The target was a DUF192 domain-containing protein from Castellaniella, and the sequence used may cover just one domain. Its binding site spanned several strands, their adjoining loops and a helical stretch, with aromatic and aliphatic side chains set among arginines.

Target sequence: MRLYCARSFAARLLGLRLWPDWGVRPRGLLLPECRAVHTLGLAQSVDLVFLDAAGRIVAARRQAGPGGYVFCRRARAVVELPAGYCARPDWRAQVEAAGRARKIVV

The starting design, a 94-residue minibinder: QFADVSREEAEEIARDFARRVRDAIESSDDDVVEEPFSRRYVEILIEVLGASSTALDPDGVLVLFDRSGNVVFQYAEDGDRPPRPGDGVFVAHQ

Here is the predicted structure of the unmutated complex.
Amino acid sequence: MRLYCARSFAARLLGLRLWPDWGVRPRGLLLPECRAVHTLGLAQSVDLVFLDAAGRIVAARRQAGPGGYVFCRRARAVVELPAGYCARPDWRAQVEAAGRARKIVV
Amino acid sequence: QFADVSREEAEEIARDFARRVRDAIESSDDDVVEEPFSRRYVEILIEVLGASSTALDPDGVLVLFDRSGNVVFQYAEDGDRPPRPGDGVFVAHQ
């Protein structure tokens, strides 16, 4: 799975909608400087991972469905992932490693 | 059903959304706070206000955008602070 970094206003506004096929070709999106996600009008569930300032995972919300708002008080960044990613073996290590890797900025 | 909802009613639903999020955050010491919304509220914001995406600040500033990125609704409790693009994550509508 490819993890992208959302720096532009449009990418932060649209989230995974940047790629209409994100469920078919799995993509992840890192949202720096972010503590909250809303799922207004989301047609599919996503997994949300909240990172602190050091890039460590402080919380995860699996299968976040449409019509909600999720806030993590200690978060300084959020990773949006396809639903079910956080059920994979070693998902925490994979997310933290991907957060440290060079990413395509969108 | 939502075809009978006036714009004024839809705007009050959007304000209620922002207030409920703020109240949930303020009433909880938990690290993670989640405020669910009914499917009907979501459909009303989409159909009546033309919302395709939103920016919602934990401090209660809400902006709704249409498909082109134009502001179709804005709400702030204190009224003076514009929403910041980095204050939240925006999940695209389908």

Each step applied one or more mutations to the incumbent, the best binder so far, and was judged against it. Every gain, loss or lack of change described here, like every structure, was computed rather than measured.

## Step 1: V33L, S52A, A92V

Binder Val33, in the first strand, lay against target Phe71 and paired with its backbone. Ser52, in the second strand, grazed target Arg17, and loop residue Ala92 rested on target Leu14 and Arg17. With V33L, S52A and A92V, the design was predicted to bind more weakly and was set aside. It could not be placed reliably on the target, so contacts offered no explanation, and no single mutation could be blamed.

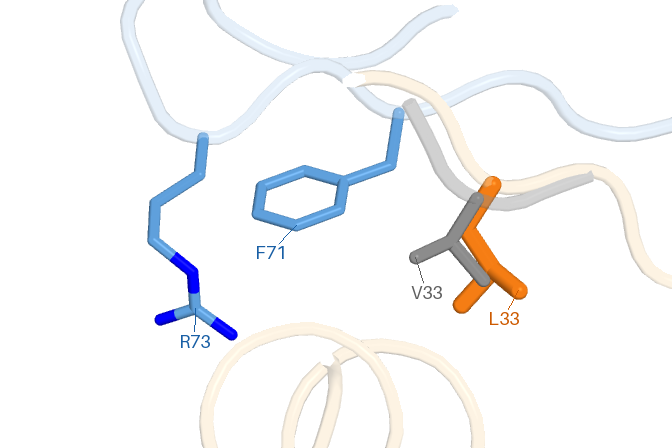
V33L beside target Phe71 and Arg73, with the old side chain gray, the new one orange and target residues blue. Dashes in these pictures mark polar contacts in a single prediction; the text goes by what most predictions agree on, which may be fewer bonds.

## Step 2: V21I, T54V, A92N

V21I altered a first-helix residue touching target Tyr69. T54V replaced a second-strand threonine that contacted target His38 and Leu40, and A92N replaced the alanine beside target Leu14 and Arg17. The predicted effect was positive, and all three were carried forward.

In a shifted pose, Ile21 still met target Tyr69, Val54 touched only His38, and Asn92 hydrogen-bonded to the backbone of target Arg12. Binder Leu45 left target Leu40. Added nonpolar surface at positions 21 and 54 may have helped, but the contributions were not separated.

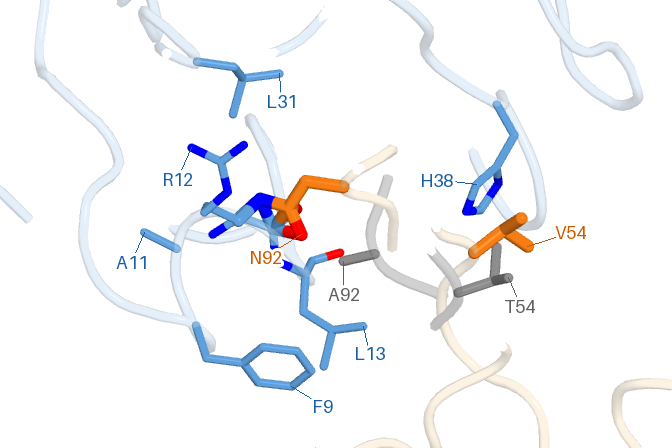
A92N and T54V with target Phe9, Arg12, Leu13 and His38, the old binder overlaid on the new pose.

## Step 3: G88T

G88T added a side chain at binder Gly88, a loop residue with no lasting target contact. Predicted binding was essentially unchanged, so the incumbent stayed. Although the pose moved, threonine found no steady partner either, which probably explained the indifference.

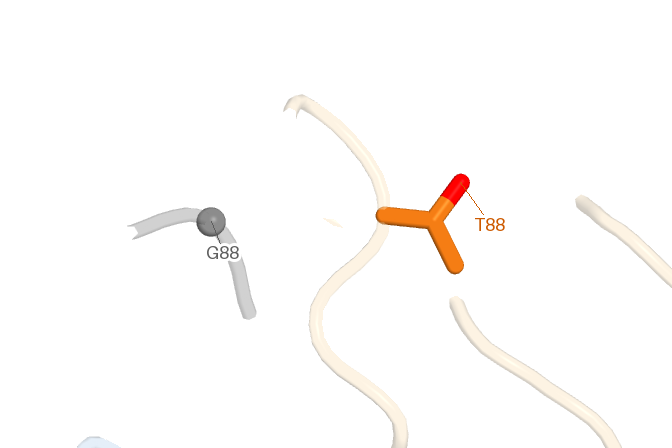
G88T, with the old binder overlaid on the new pose and no target residue near enough to draw.

## Step 4: N92V

N92V removed the binder loop amide that lay against target Arg12 and bonded to its backbone. This variant was predicted to bind much more tightly and became the incumbent.

The pose shifted, leaving Val92 only brushing target Leu40 and Gly41, too little contact to explain so large a gain. A compact, branched, nonpolar residue may instead have favored a loop shape that seated the binder better.

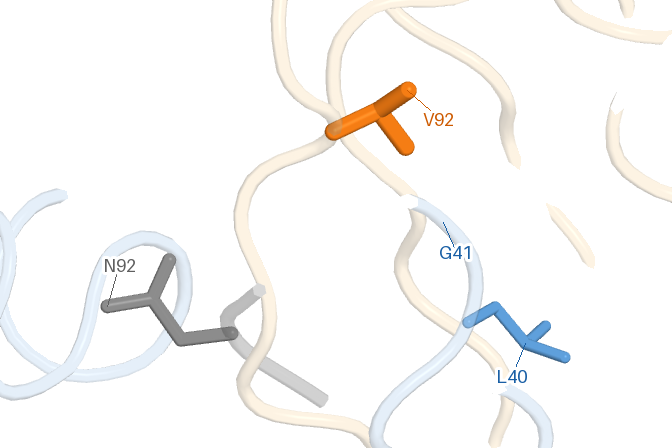
N92V near target Leu40 and Gly41, the old binder overlaid on the new pose.

## Step 5: D30E

D30E lengthened binder Asp30, a loop residue with a backbone hydrogen bond to target Arg73. The predicted effect was neutral, and aspartate was retained. Glu30 kept both the bond and the charge, so an extra methylene presumably mattered little.

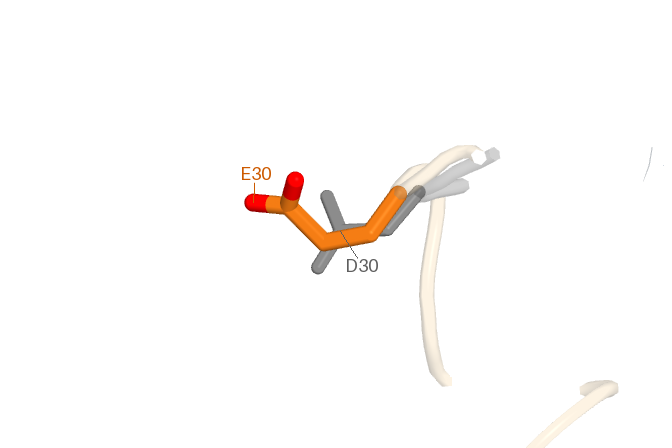
D30E, with no target residue close enough to be shown.

## Step 6: F37Q

Binder Phe37, in the loop after the first strand, nestled against target Leu40, Gly67, Gly68 and Tyr69 and paired with the Gly67 backbone. F37Q had a strongly negative predicted effect and was rejected. Glutamine preserved only the backbone bond, suggesting that a flexible polar chain could not replace the ring's broad nonpolar face.

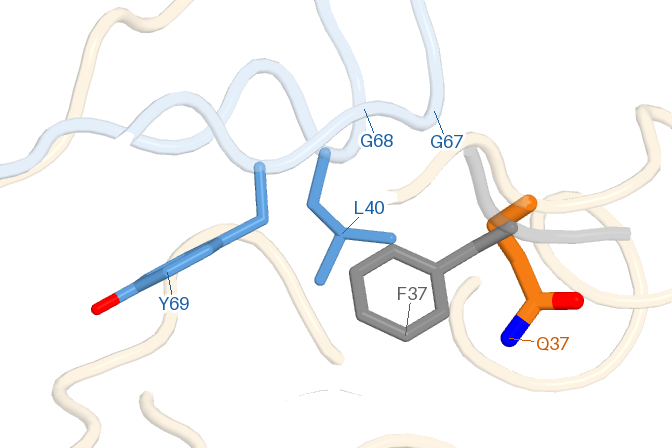
F37Q beside target Leu40, Gly67, Gly68 and Tyr69.

## Step 7: D31L

D31L took the charge off binder Asp31, a loop residue that formed a salt bridge with target Arg74 and a main-chain hydrogen bond with Arg73. The variant was predicted to bind far more weakly and was dropped. No dependable pose emerged, so loss of the charge pair was a plausible cause that could not be checked.

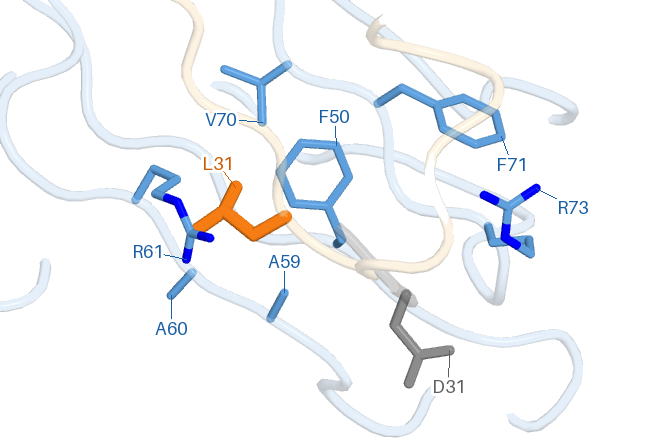
D31L overlaid on the earlier design's pose, with target residues including Arg61, Val70, Phe71 and Arg73.

## Step 8: S53D, V54L, V91I

In the binder's second strand, Ser53 skimmed target Leu13 and Val54 made a backbone hydrogen bond to target His38. Loop residue Val91 leaned on target Leu14 and Arg17. Together, S53D, V54L and V91I had a large negative predicted effect, and none was kept.

The binder repositioned, with Asp53 meeting target Leu13 and hydrogen-bonding to His38, Leu54 against that histidine, and Ile91 making only glancing contacts. Charge beside a leucine, or extra bulk, may have outweighed the new bond.

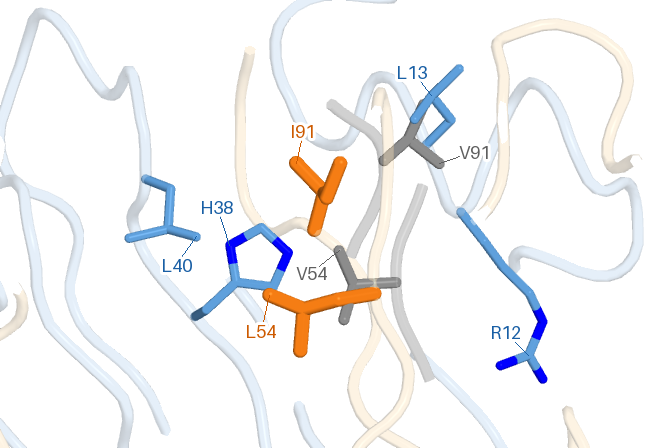
V91I and V54L with target Arg12, Leu13, His38 and Leu40, the old binder overlaid on the new pose.

## Step 9: F90R

F90R put a positive charge in place of binder Phe90, a loop residue contacting target His38, Thr39 and Leu42. The prediction was that it would bind much more weakly, so phenylalanine stayed. Arg90 lay instead against target Val37 and formed a salt bridge with Glu80. That pairing apparently could not repay the lost aromatic packing and the cost of stripping water from a charge.

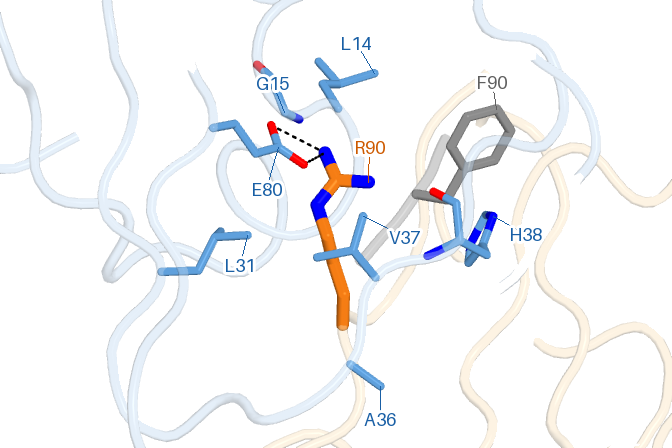
F90R with target residues including Val37, His38 and Glu80, the old binder overlaid on the new pose.

## Step 10: E34D

Binder Glu34, in the first strand, formed a salt bridge with target Arg61 and lay along Val70. Shortening it through E34D had a negative predicted effect, and the incumbent stood.

Asp34 kept the salt bridge but lost the valine contact. New hydrogen bonds from binder Ser52 and Ser53 to target Arg17 did not compensate. Glutamate's length probably let it pair charges and pack at once.

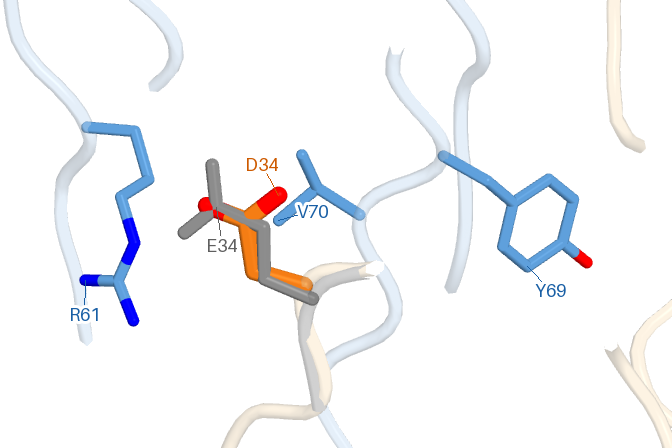
E34D beside target Arg61, Tyr69 and Val70.

## Step 11: P58D

P58D replaced a binder loop proline that sat against target Phe71. Predicted to bind more weakly, the variant was discarded. Asp58 traded that contact for a salt bridge with target Arg35, while binder Phe37 lost its packing with target Leu40 and Tyr69. Proline's nonpolar ring and stiff backbone may both have been useful.

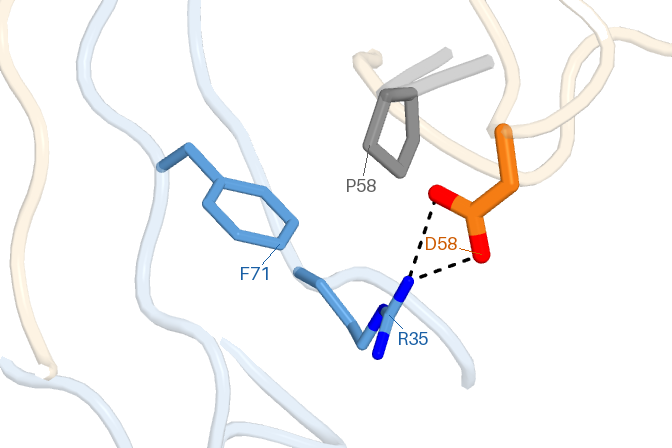
P58D with target Arg35 and Phe71, the old binder overlaid on the new pose.

## Step 12: E35V

E35V changed a residue in the binder's first strand whose backbone paired with that of target Tyr69. The design was predicted to bind more tightly and took over as incumbent.

Val35 kept the same bond. Elsewhere, binder Phe90 gained contact with target Leu13, and binder Phe37 lost contact with target Tyr69. These changes did not clearly explain the gain, but valine's preference for strands may have steadied the pairing.

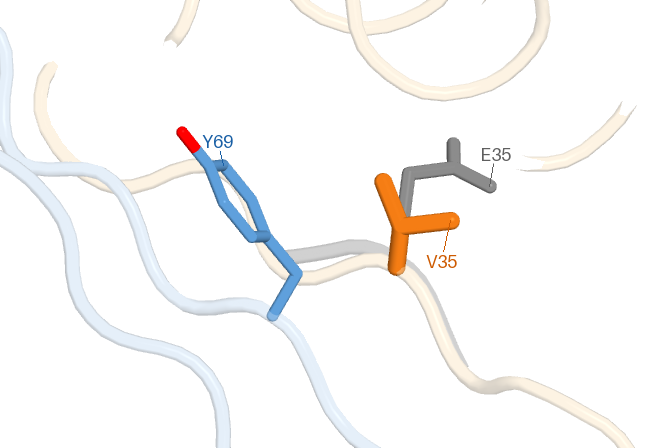
E35V next to target Tyr69.

## Step 13: I25H, F37Q, R84M

Binder Ile25, in the first helix, touched target Phe71 and made a backbone hydrogen bond to Arg73. In the binder's loops, Phe37 engaged target Leu40 and Gly67, and Arg84 sat near the like charge of target Arg35. For I25H, F37Q and R84M combined, the predicted effect was strongly negative, and the set was rejected.

His25 contacted target Phe71 and hydrogen-bonded to Tyr69, Gln37 kept only faint contacts, and Met84 had no steady partner. Given step 6, F37Q was a likely contributor, while the other mutations could not be judged separately.

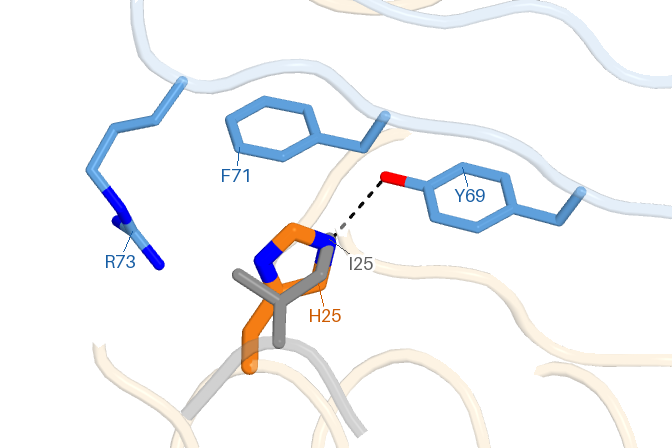
I25H beside target Tyr69, Phe71 and Arg73.

## Step 14: D31Q, D87G, V92H

D31Q and D87G removed binder loop acids paired with target Arg74 and Arg35, respectively. V92H enlarged a residue lightly touching target Arg17 and the Leu40 to Leu42 loop. The result was predicted to bind far more weakly and was not kept.

In an altered pose, Gln31 retained the backbone bond to target Arg73, Gly87 had no stable contact, and His92 lay against target Arg12 and Leu13. The missing salt bridges, the bulkier residue at position 92, or both could have been responsible.

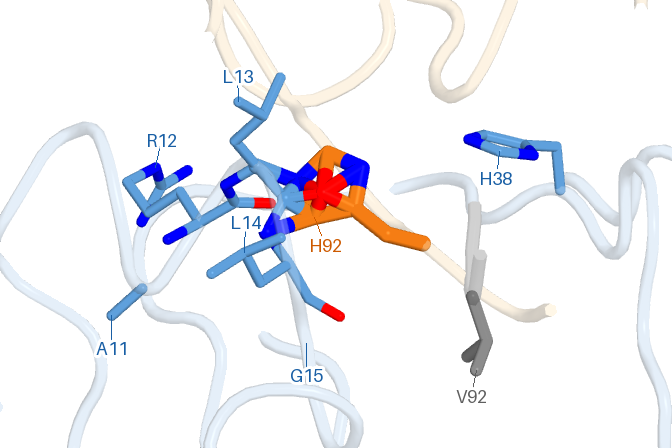
V92H with target residues including Arg12, Leu13 and His38, the old binder overlaid on the new pose.

## Step 15: D57F, V91Y, Q94F

D57F, V91Y and Q94F placed aromatic rings at loosely engaged binder positions. Second-strand Asp57 had grazed target Tyr69, loop residue Val91 the surface around target Leu13 and His38, and terminal Gln94 target Ala43. Predicted binding stayed about level, leaving the incumbent in place.

Phe57 remained marginal. Tyr91 settled on target Arg12, Leu13 and Leu14, with a backbone bond to His38, and Phe94 reached target Leu40. Why the added contacts brought no benefit was unclear.

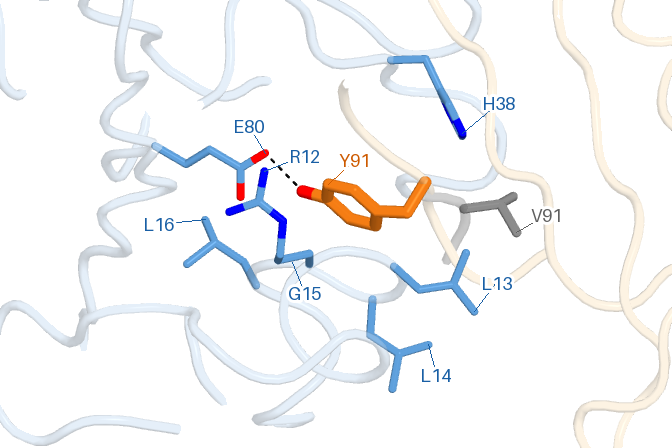
V91Y with target residues including Arg12, Leu13, Leu14 and His38, the old binder overlaid on the new pose.

## Step 16: G86R, D87N, V89D

In the binder's terminal loop, Gly86 paired with the backbone of target Cys34, Asp87 formed a salt bridge with target Arg35, and Val89 brushed target Arg12, Ala36 and His38. A large negative effect was predicted for G86R, D87N and V89D, which were discarded.

The pose changed, and none of the new residues held a steady contact. Binder Phe17 and Phe37 also left target Leu40. Losing glycine's flexibility and rearranging the charges may have dislodged the loop.

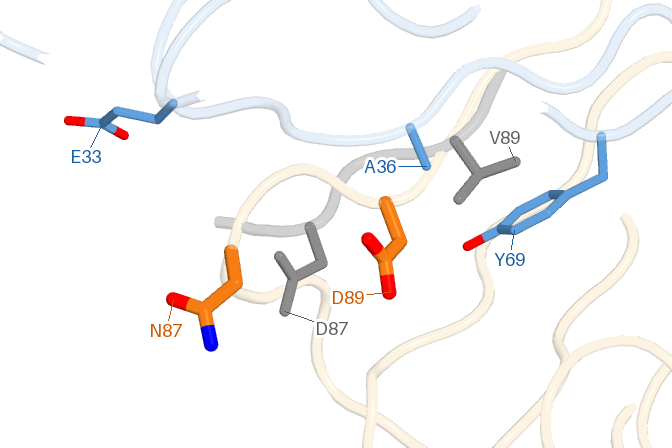
V89D and D87N with target Glu33, Ala36 and Tyr69, the old binder overlaid on the new pose.

## Step 17: D57W

D57W put a large ring where binder Asp57, in the second strand, had only skimmed target Tyr69. No appreciable change in binding was predicted, and aspartate remained. Trp57 reached target Phe9, but binder Phe90 lost target Leu13 and binder Pro85 lost its backbone bond to target Arg12, so gains and losses may have cancelled.

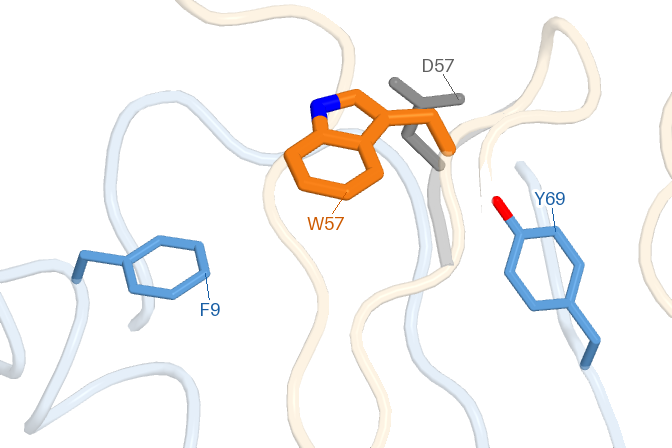
D57W with target Phe9 and Tyr69.

## The resulting design

The best design overall came from step 12 and differed from the start by V21I, E35V, T54V and A92V. It was predicted to bind much more tightly than the starting design, and its interface was modelled with confidence.

Final sequence: QFADVSREEAEEIARDFARRIRDAIESSDDDVVEVPFSRRYVEILIEVLGASSVALDPDGVLVLFDRSGNVVFQYAEDGDRPPRPGDGVFVVHQ

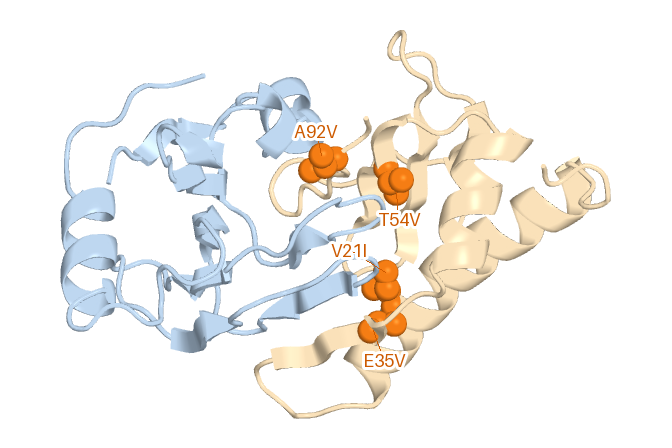
The whole final complex, with the target pale blue, the binder pale orange and side chains that differ from the start as orange spheres.

## What this target wants

The predictions favored a binder whose residues 31 to 37 paired, backbone to backbone, with the target stretch from Gly67 to Arg73. Along it they preferred aspartate at 31 for target Arg74, the reach of glutamate at 34 for target Arg61 and Val70, strand-forming valine at 35, and phenylalanine at 37 against target Leu40. Nonpolar binder residues Ile21, Ile25, Val33, Leu56 and Pro58 covered target Tyr69 and Phe71.

Across the rest of the site, binder Val54 met target His38, and the predictions favored an aromatic ring at 90, near target Leu13, and a compact nonpolar valine at 92. Binder Gly86 and Asp87 tied that loop to target Cys34 and Arg35, though they were changed only in combinations.

The changes to avoid, by these predictions, were polar or charged replacements at binder positions 37, 58 and 90, removal of the acid at 31, and shortening of the one at 34. New salt bridges did not make up for lost nonpolar packing, and extra rings at loosely engaged positions brought no predicted gain.